# Nanobody replacements against a GIY-YIG domain-containing protein

The target is a GIY-YIG domain-containing protein.

Target sequence: MTQTPTPSLWLVYMVCCHDGSLYTGITNDLSKRLLAHNAGTASRYTRSRLPVVLAYKESQPTRGKALQREAALKKMSRPQKDRLASPAKT

Starting nanobody: EVQLVESGGGLVKPGGSLRLSCAASGFTSIPNMMAWFRQAPGKEREFVSAIDELGNALYADSVKGRFTISRDNAKNSLYLQMNSLRAEDTAVYYCAATVRFIVRILNEKGYEYWGQGTLVTVSS

In silico complex, binder last:
């Protein structure tokens, strides 16, 4: 019996706020999450620093892995975050 | 090969308006972030505005409320509507883009591709 892998819907992401600071989160719907941020309904942190733009994203195989990766990214220093990059779209 | 070509610069009186355009070609997919930077004579290049692929935008404090960035993903074009222009807006304006997701949005080093610039002169 073979199981086909289910495509991941989960992302860990960072937004760049108006003041240049970064907010890290996870989502399974990036467009909706960014809209919520810019509507001021997603986070106290970003609400006081609007508007925000999408700076970084990466896919994760599960919500649990996305949460683990989110925690790891939050521990990074700003110079470490500045070196993050994800592949270009194909 | 990727190319960015700015247009729409010119001479305008204070209080006037200009619309800058940037035609992008050679990308295999739309850029993740596009931005405008400017460089006034004798100064370092500075951030003006950026817009992500979803249409969310950031602005430098000095232009907020006067400038509007937009992009047309179908045409792969970037625009900057500049209203209420001031003498301090005089600069060469550069279009910039990246196809990667990177954190350094406000820094010119975050952008892989650059146009040659278009001059905006605001003079009474």
């Amino acid at each position: 019996m073979t199981q086909t892998p289910t495509p991941s819907l989960w992302l860990v992401y960072m937004v760049c706020c108006h003041d240049g600071s970064l907010y890290t989160g996870i989502t399974n719907d990036l467009s909706k999450r960014l809209l919520a941020h810019n509507a001021g309904t997603a986070s106290r942190y970003t609400r006081s620093r609007l508007p925000v733009v999408l700076a970084y994203k990466e896919s994760q195989p599960t919500r649990g892995k996305a949460l683990q990766r989110e925690a790891a990214l939050k521990k990074m220093s700003r110079p470490q975050k500045d070196r993050l990059a994800s592949p270009a779209k194909t | 090969e990727v190319q960015l070509v700015e247009s729409g610069g010119g001479l305008v009186k204070p209080g006037g308006s200009l619309r800058l355009s940037c035609a992008a070609s050679g990308f295999t997919s739309i850029p993740n972030m596009m931005a405008w930077f400017r460089q006034a004579p004798g100064k370092e290049r500075e951030f003006v505005s950026a817009i992500d692929e979803l249409g969310n935008a950031l602005y430098a404090d000095s232009v907020k409320g006067r400038f509007t960035i937009s992009r047309d993903n179908a045409k792969n074009s970037l625009y900057l509507q500049m209203n209420s222009l001031r003498a301090e807006d005089t600069a060469v304006y550069y279009c910039a883009a990246t196809v990667r997701f990177i954190v350094r949005i406000l820094n010119e080093k975050g952008y892989e591709y650059w146009g040659q610039g278009t001059l905006v002169t605001v003079s009474s």

All structures and binding changes here are computed predictions, not measurements.

## Round 1: I105Y

Q: The claim is that I105Y, in CDR3, gives a better predicted binder than the starting design. Agree or disagree?

A: Disagree; it is predicted to bind far worse. The binder's Ile105 rests against the target's Cys16 and Ala55, and with tyrosine there the nanobody cannot be placed reliably. A large ring with a polar tip probably fits poorly where a compact aliphatic side chain sits. The starting design remains the current lead.

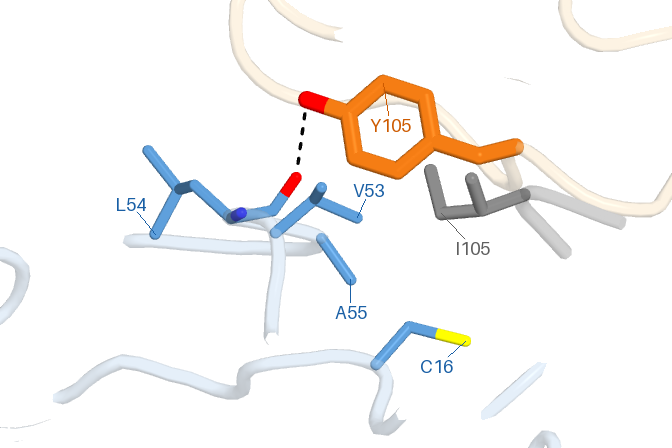
I105Y is shown near the target's Cys16 and Ala55, with the old side chain gray, the new one orange and target residues blue. Each close-up shows one of several predicted models, with close polar atoms joined by dashes; the discussion ignores those that don't recur across predictions.

## Round 2: V103L

Q: Should V103L, in CDR3, go into affinity maturation?

A: Yes; it is predicted to boost binding. The binder's Val103 contacts the target's Leu22, Lys81, Asp82 and Leu84. Leucine keeps Leu22 and Lys81, trades the others for the target's Met14, Ala55 and Ala85, and hydrogen-bonds through its backbone to target Arg78. Its extra carbon seems to reach further into a largely nonpolar pocket between strands and helix. CDR2 shifts too, adding contacts with the target's Leu30 and Leu34 while leaving Cys16. V103L is carried forward.

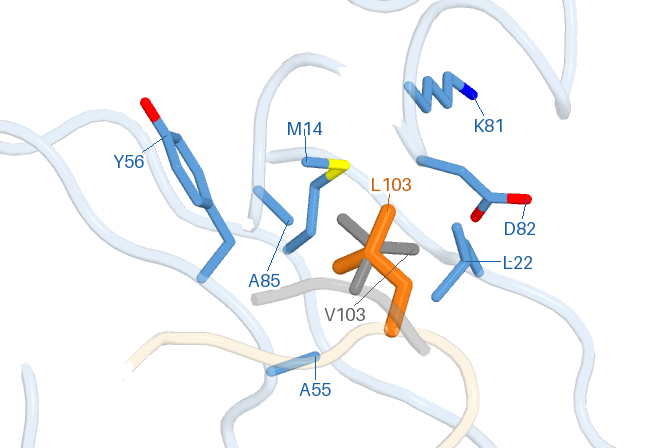
V103L is shown among the target's Met14, Leu22, Ala55, Lys81 and Ala85.

## Round 3: N56P

Q: What does N56P, in CDR2, do to complex formation with the target?

A: Complex formation is predicted to be strongly disfavoured relative to the current lead. The binder's Asn56 hydrogen-bonds to target Asn38 and lies against the target's Leu34 and Val53. The proline variant has no dependable modelled placement. Proline lacks the side-chain amide and restricts the backbone, and either could be responsible. Asn56 stays.

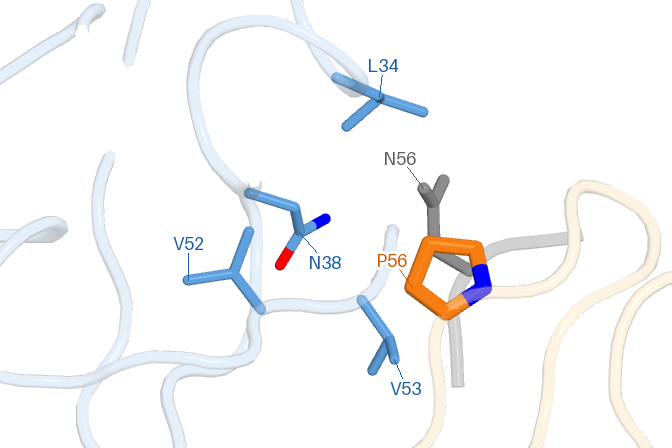
N56P is shown beside the target's Leu34, Asn38 and Val53.

## Round 4: A57G

Q: Suppose someone claims that A57G, in CDR2, improves on the current lead. Do you agree?

A: Agree; it is predicted to bind better. Alanine and glycine alike only graze the target's Pro51 and Val53, so the contacts do not explain the gain. Glycine may allow a backbone shape that suits its neighbours in the loop. A57G joins V103L in the current lead.

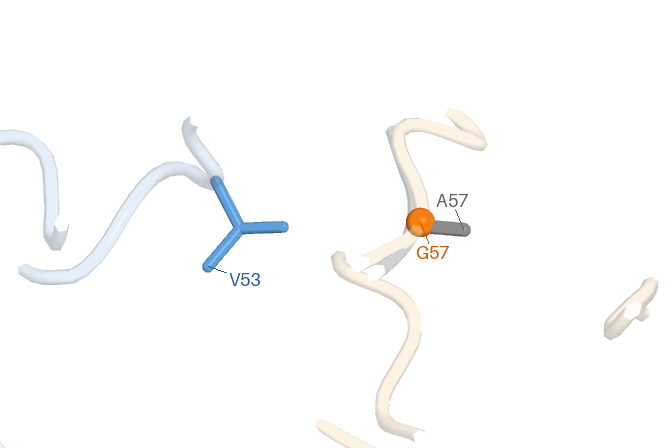
A57G is shown near the target's Val53.

## Round 5: L103V

Q: Is L103V, which returns valine to CDR3, worth including now that the binder has Gly57?

A: No; it is expected to undermine binding. Valine touches the target's Leu22, Asp82 and Ala85 but gives up Met14, Ala55, Lys81 and the backbone hydrogen bond to Arg78. The binder's Ile102 gains a backbone hydrogen bond with target Ala55, apparently too little to make up for a less well filled pocket. Leu103 stays.

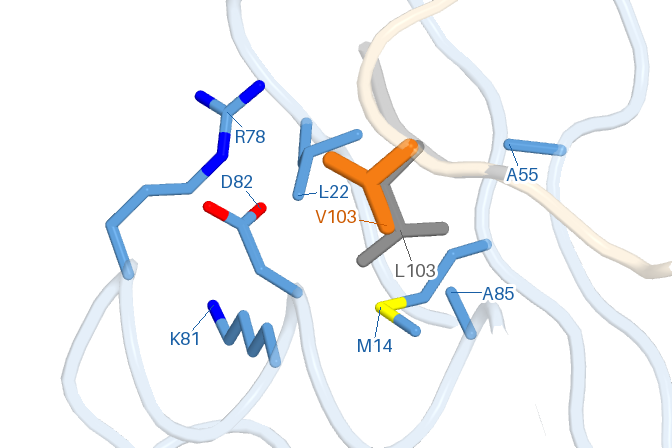
L103V is shown with the target's Met14, Leu22, Ala55, Asp82 and Ala85.

## Round 6: L103Q

Q: Can you predict how L103Q, at the same position, affects complex formation?

A: It is predicted to be heavily disfavoured. Glutamine lies against the target's Leu22 and Arg78 and hydrogen-bonds to Asp82, but lacks leucine's contacts with Met14, Ala55, Lys81 and Ala85. The binder's Arg104 loses its salt bridge to target Asp82, and the binder's Phe101 exchanges target Lys57 for Met14 and Lys81. A polar amide seems both to suit this pocket badly and to disturb its neighbours. The current lead is unchanged.

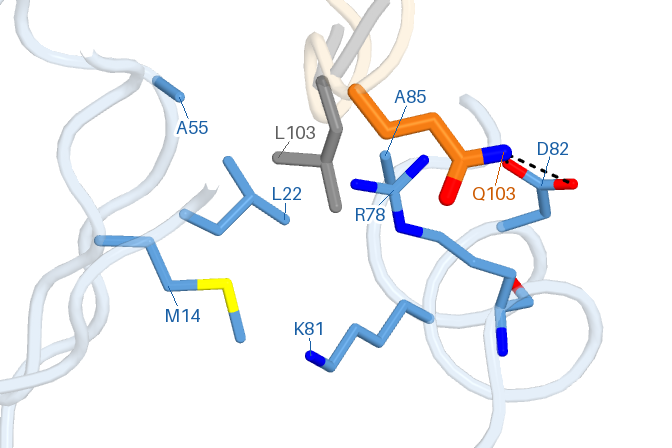
L103Q is shown with the target's Met14, Leu22, Arg78 and Asp82.

## Round 7: L54N

Q: The claim is that L54N, in CDR2, beats the current lead in predicted binding. Agree or disagree?

A: Disagree; its modelled binding is far worse. The binder's Leu54 sits against Leu30 and Leu34 on a target helix, whereas asparagine retains only Leu34. The two side chains are similar in size, so the likely cost is putting a polar group on a hydrophobic patch. The binder keeps Leu54.

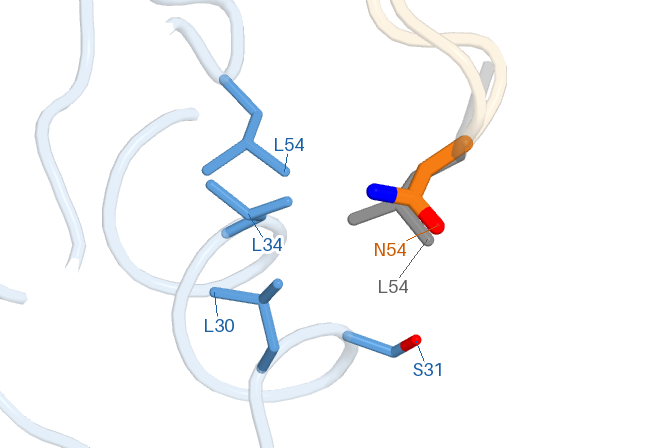
L54N is shown beside the target's Leu30, Ser31 and Leu34.

## Round 8: L103S

Q: Should affinity maturation take up L103S, in CDR3?

A: No; it is predicted to weaken binding. Serine keeps the contact with target Leu22 and the backbone hydrogen bond to Arg78, and adds a hydrogen bond to Asp82. It no longer reaches the target's Met14, Ala55, Lys81 or Ala85. As with glutamine, a polar bond appears to be a poor trade for nonpolar packing, though the penalty is milder, perhaps because neighbouring contacts survive. Leucine is retained.

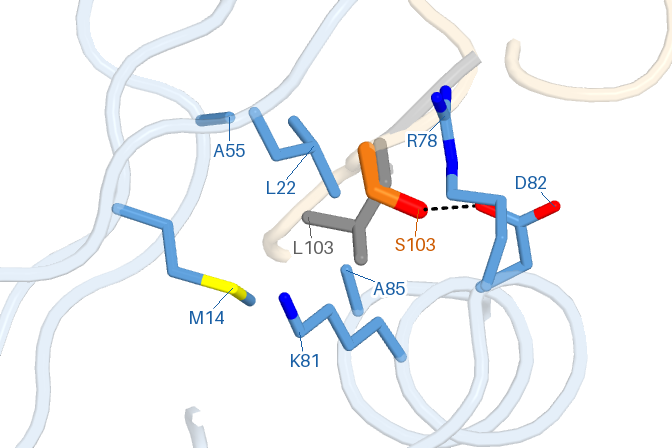
L103S is shown among the target's Leu22, Ala55, Arg78 and Asp82.

## Round 9: G57N

Q: How does complex formation respond to G57N, in CDR2?

A: It is predicted to be disfavoured. Asparagine, like glycine, only brushes the target's Pro51 and Val53, and the changes lie elsewhere. The binder's Leu54 loses target Leu34, while its Ile102 gains a backbone hydrogen bond with target Ala55 and its Ile105 meets target Val53. Since alanine and asparagine both trail glycine, loop shape may matter more here than direct contact. Gly57 stays.

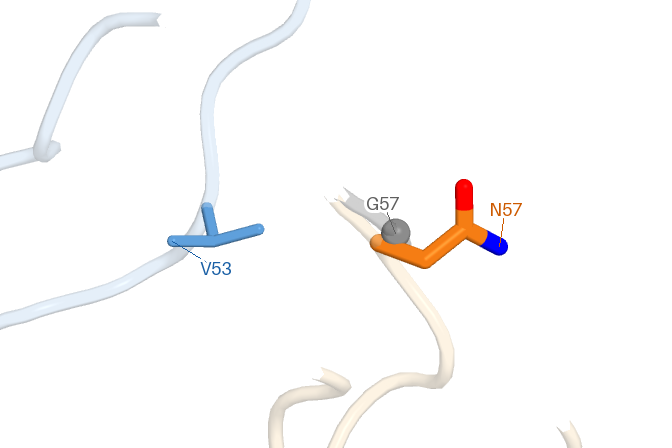
G57N is shown near the target's Val53.

## Round 10: L106R

Q: Would you agree that L106R, in CDR3, makes a better predicted binder than the current lead?

A: Agree; its computed binding is better. The binder's Leu106 hardly reaches target His18, whereas arginine hydrogen-bonds to that residue's backbone. A long side chain tipped with hydrogen-bond donors plausibly suits this target loop better than a nonpolar one. Next door, the binder's Ile105 trades target Ala55 for Val53. L106R is carried forward with V103L and A57G.

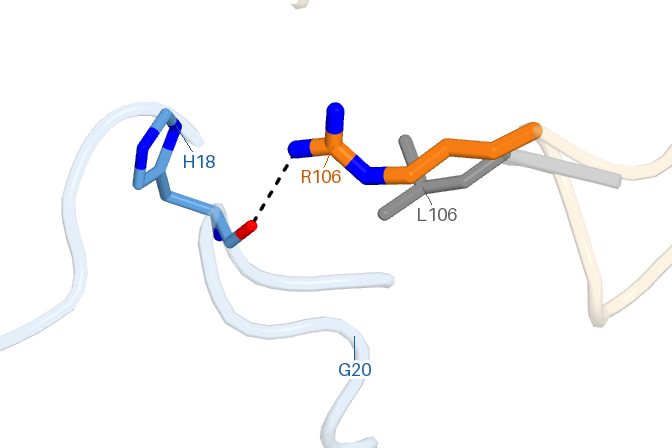
L106R is shown beside the target's His18 and Gly20.

## Round 11: I102P

Q: Does I102P, in CDR3, belong in the maturing nanobody?

A: No; it is predicted to undermine binding severely. The binder's Ile102 makes only glancing contact with the target's Ala55 and Ala85, and proline still skims Ala55, so direct contacts explain little. The binder's Ile105 does lose target Val53. Proline's ring restricts the backbone and removes its NH, which may distort the stretch that presents the binder's Leu103 and Ile105. Ile102 stays.

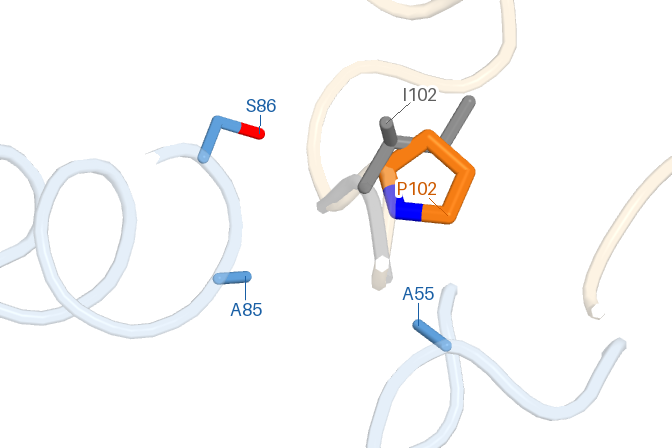
I102P is shown with the target's Ala55, Ala85 and Ser86.

## Round 12: I30D

Q: What do you expect I30D, in CDR1, to do to complex formation?

A: It is predicted to leave complex formation about the same. Neither isoleucine nor aspartate keeps a steady contact with the target, which probably explains why so sharp a chemical change is tolerated. The binder's Leu58 loses target Pro51 at no evident cost. The replacement is not carried forward.

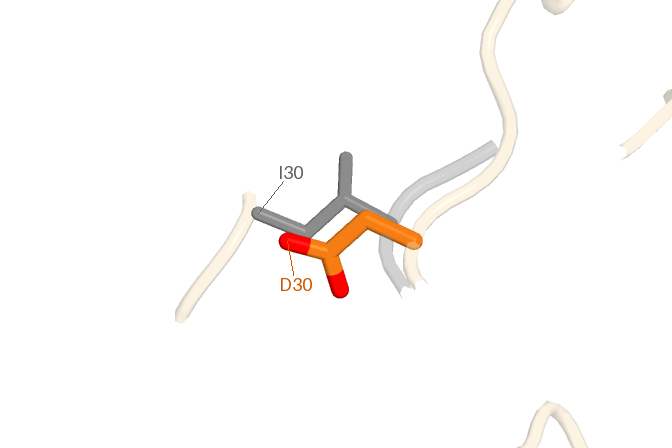
I30D is shown with no target residue close enough to be drawn.

## Round 13: L58T

Q: The claim is that L58T, in CDR2, outdoes the current lead. Agree or disagree?

A: Disagree; it is predicted to bind far worse. The binder's Leu58 covers the target's His18, Pro51 and Val53, and the threonine variant yields no trustworthy arrangement of the complex. Shorter, more polar and branched close to the backbone, threonine probably cannot span that surface. Leu58 stays.

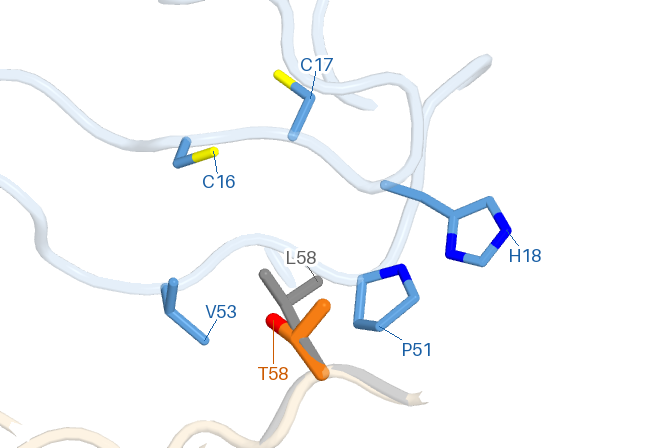
L58T, laid onto the earlier design's pose, is shown near the target's His18, Pro51 and Val53.

## Round 14: F101G

Q: Should F101G, in CDR3, go into affinity maturation?

A: No; it is expected to reduce binding. The ring of the binder's Phe101 lies against the target's Tyr56, Lys57 and Ala85, while glycine makes only faint contact with Ala55, Ala85 and Ser86. Losing that broad surface seems to outweigh the backbone hydrogen bond gained between binder Ile102 and target Ala55. Phe101 stays.

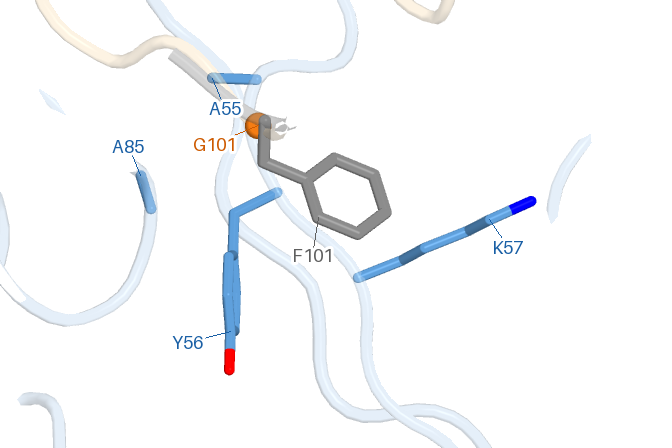
F101G is shown with the target's Ala55, Tyr56, Lys57 and Ala85.

## Round 15: F101Y

Q: What is your prediction for complex formation with F101Y, at the same position?

A: It is predicted to be essentially unaffected. Tyrosine preserves the contacts with the target's Tyr56 and Lys57, though not Ala85, and the binder's Leu58 slips off target Pro51. Set beside glycine, this suggests that the ring does the useful work and the hydroxyl adds little. The current lead keeps phenylalanine.

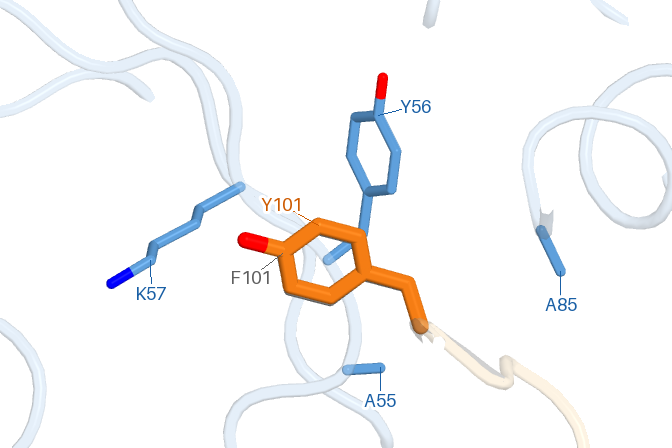
F101Y is shown beside the target's Tyr56, Lys57 and Ala85.

## Round 16: I102F

Q: Suppose I102F, in CDR3, is said to improve on the current lead. Do you agree?

A: Disagree; predicted binding is about equal. Where isoleucine only skirts the target's Ala55 and Ala85, phenylalanine settles against Ser86, but the binder's Leu103 loses its backbone hydrogen bond to target Arg78. The two changes may cancel. Tolerance of a bulky ring also fits the idea that proline's problem here lies in the backbone. Ile102 is retained.

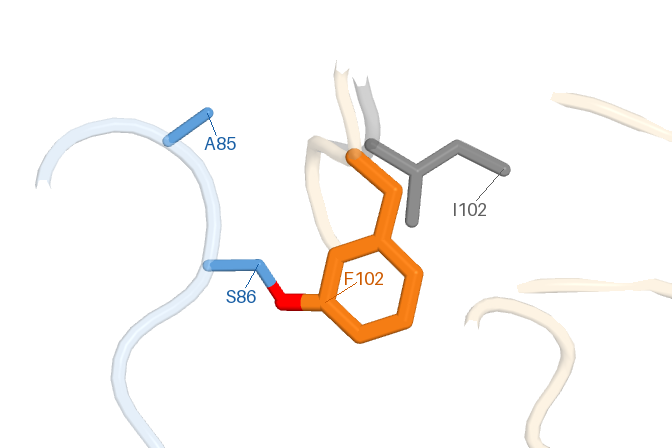
I102F is shown near the target's Ala85 and Ser86.

## The design with A57G, V103L and L106R

The best design overall carries A57G, V103L and L106R. It is predicted to bind far better than the start, and its interface is modelled with confidence.

Final nanobody: EVQLVESGGGLVKPGGSLRLSCAASGFTSIPNMMAWFRQAPGKEREFVSAIDELGNGLYADSVKGRFTISRDNAKNSLYLQMNSLRAEDTAVYYCAATVRFILRIRNEKGYEYWGQGTLVTVSS

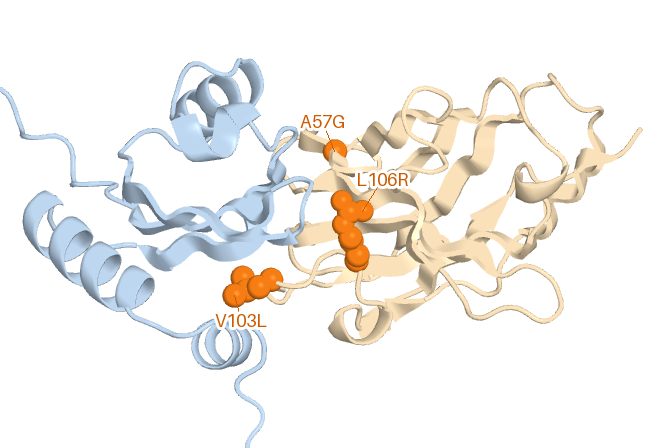
The whole final complex is shown with the target pale blue, the binder pale orange and the side chains that differ from the start as orange spheres.

## What this target wants from a binder

In CDR3, the predictions favour leucine at binder position 103, filling the pocket formed by the target's Met14, Leu22, Ala55, Lys81 and Ala85. They favour phenylalanine or tyrosine at 101, against the target's Tyr56 and Lys57, and isoleucine over tyrosine at 105, beside the target's Cys16 and Val53. Arginine at 106 reaches the backbone of target His18.

In CDR2, they favour leucine at 54 for the target's Leu30 and Leu34, asparagine at 56 for its Asn38, glycine at 57, and leucine at 58 for its His18, Pro51 and Val53. The binder's Met33, Asp52 and Asp61 also make modelled contacts, and its Glu53 and Arg104 form salt bridges with the target's Lys57 and Asp82 respectively, but no replacement tests these positions.

The predictions argue against proline at binder positions 56 and 102, polar replacements for the leucines at 54, 58 and 103, shortening 103 to valine, and removing the ring at 101. Aspartate at 30 and phenylalanine at 102 are tolerated without gain. Overall, they favour keeping the target's nonpolar patches covered by side chains that fit, and adding hydrogen bonds where that packing is not sacrificed.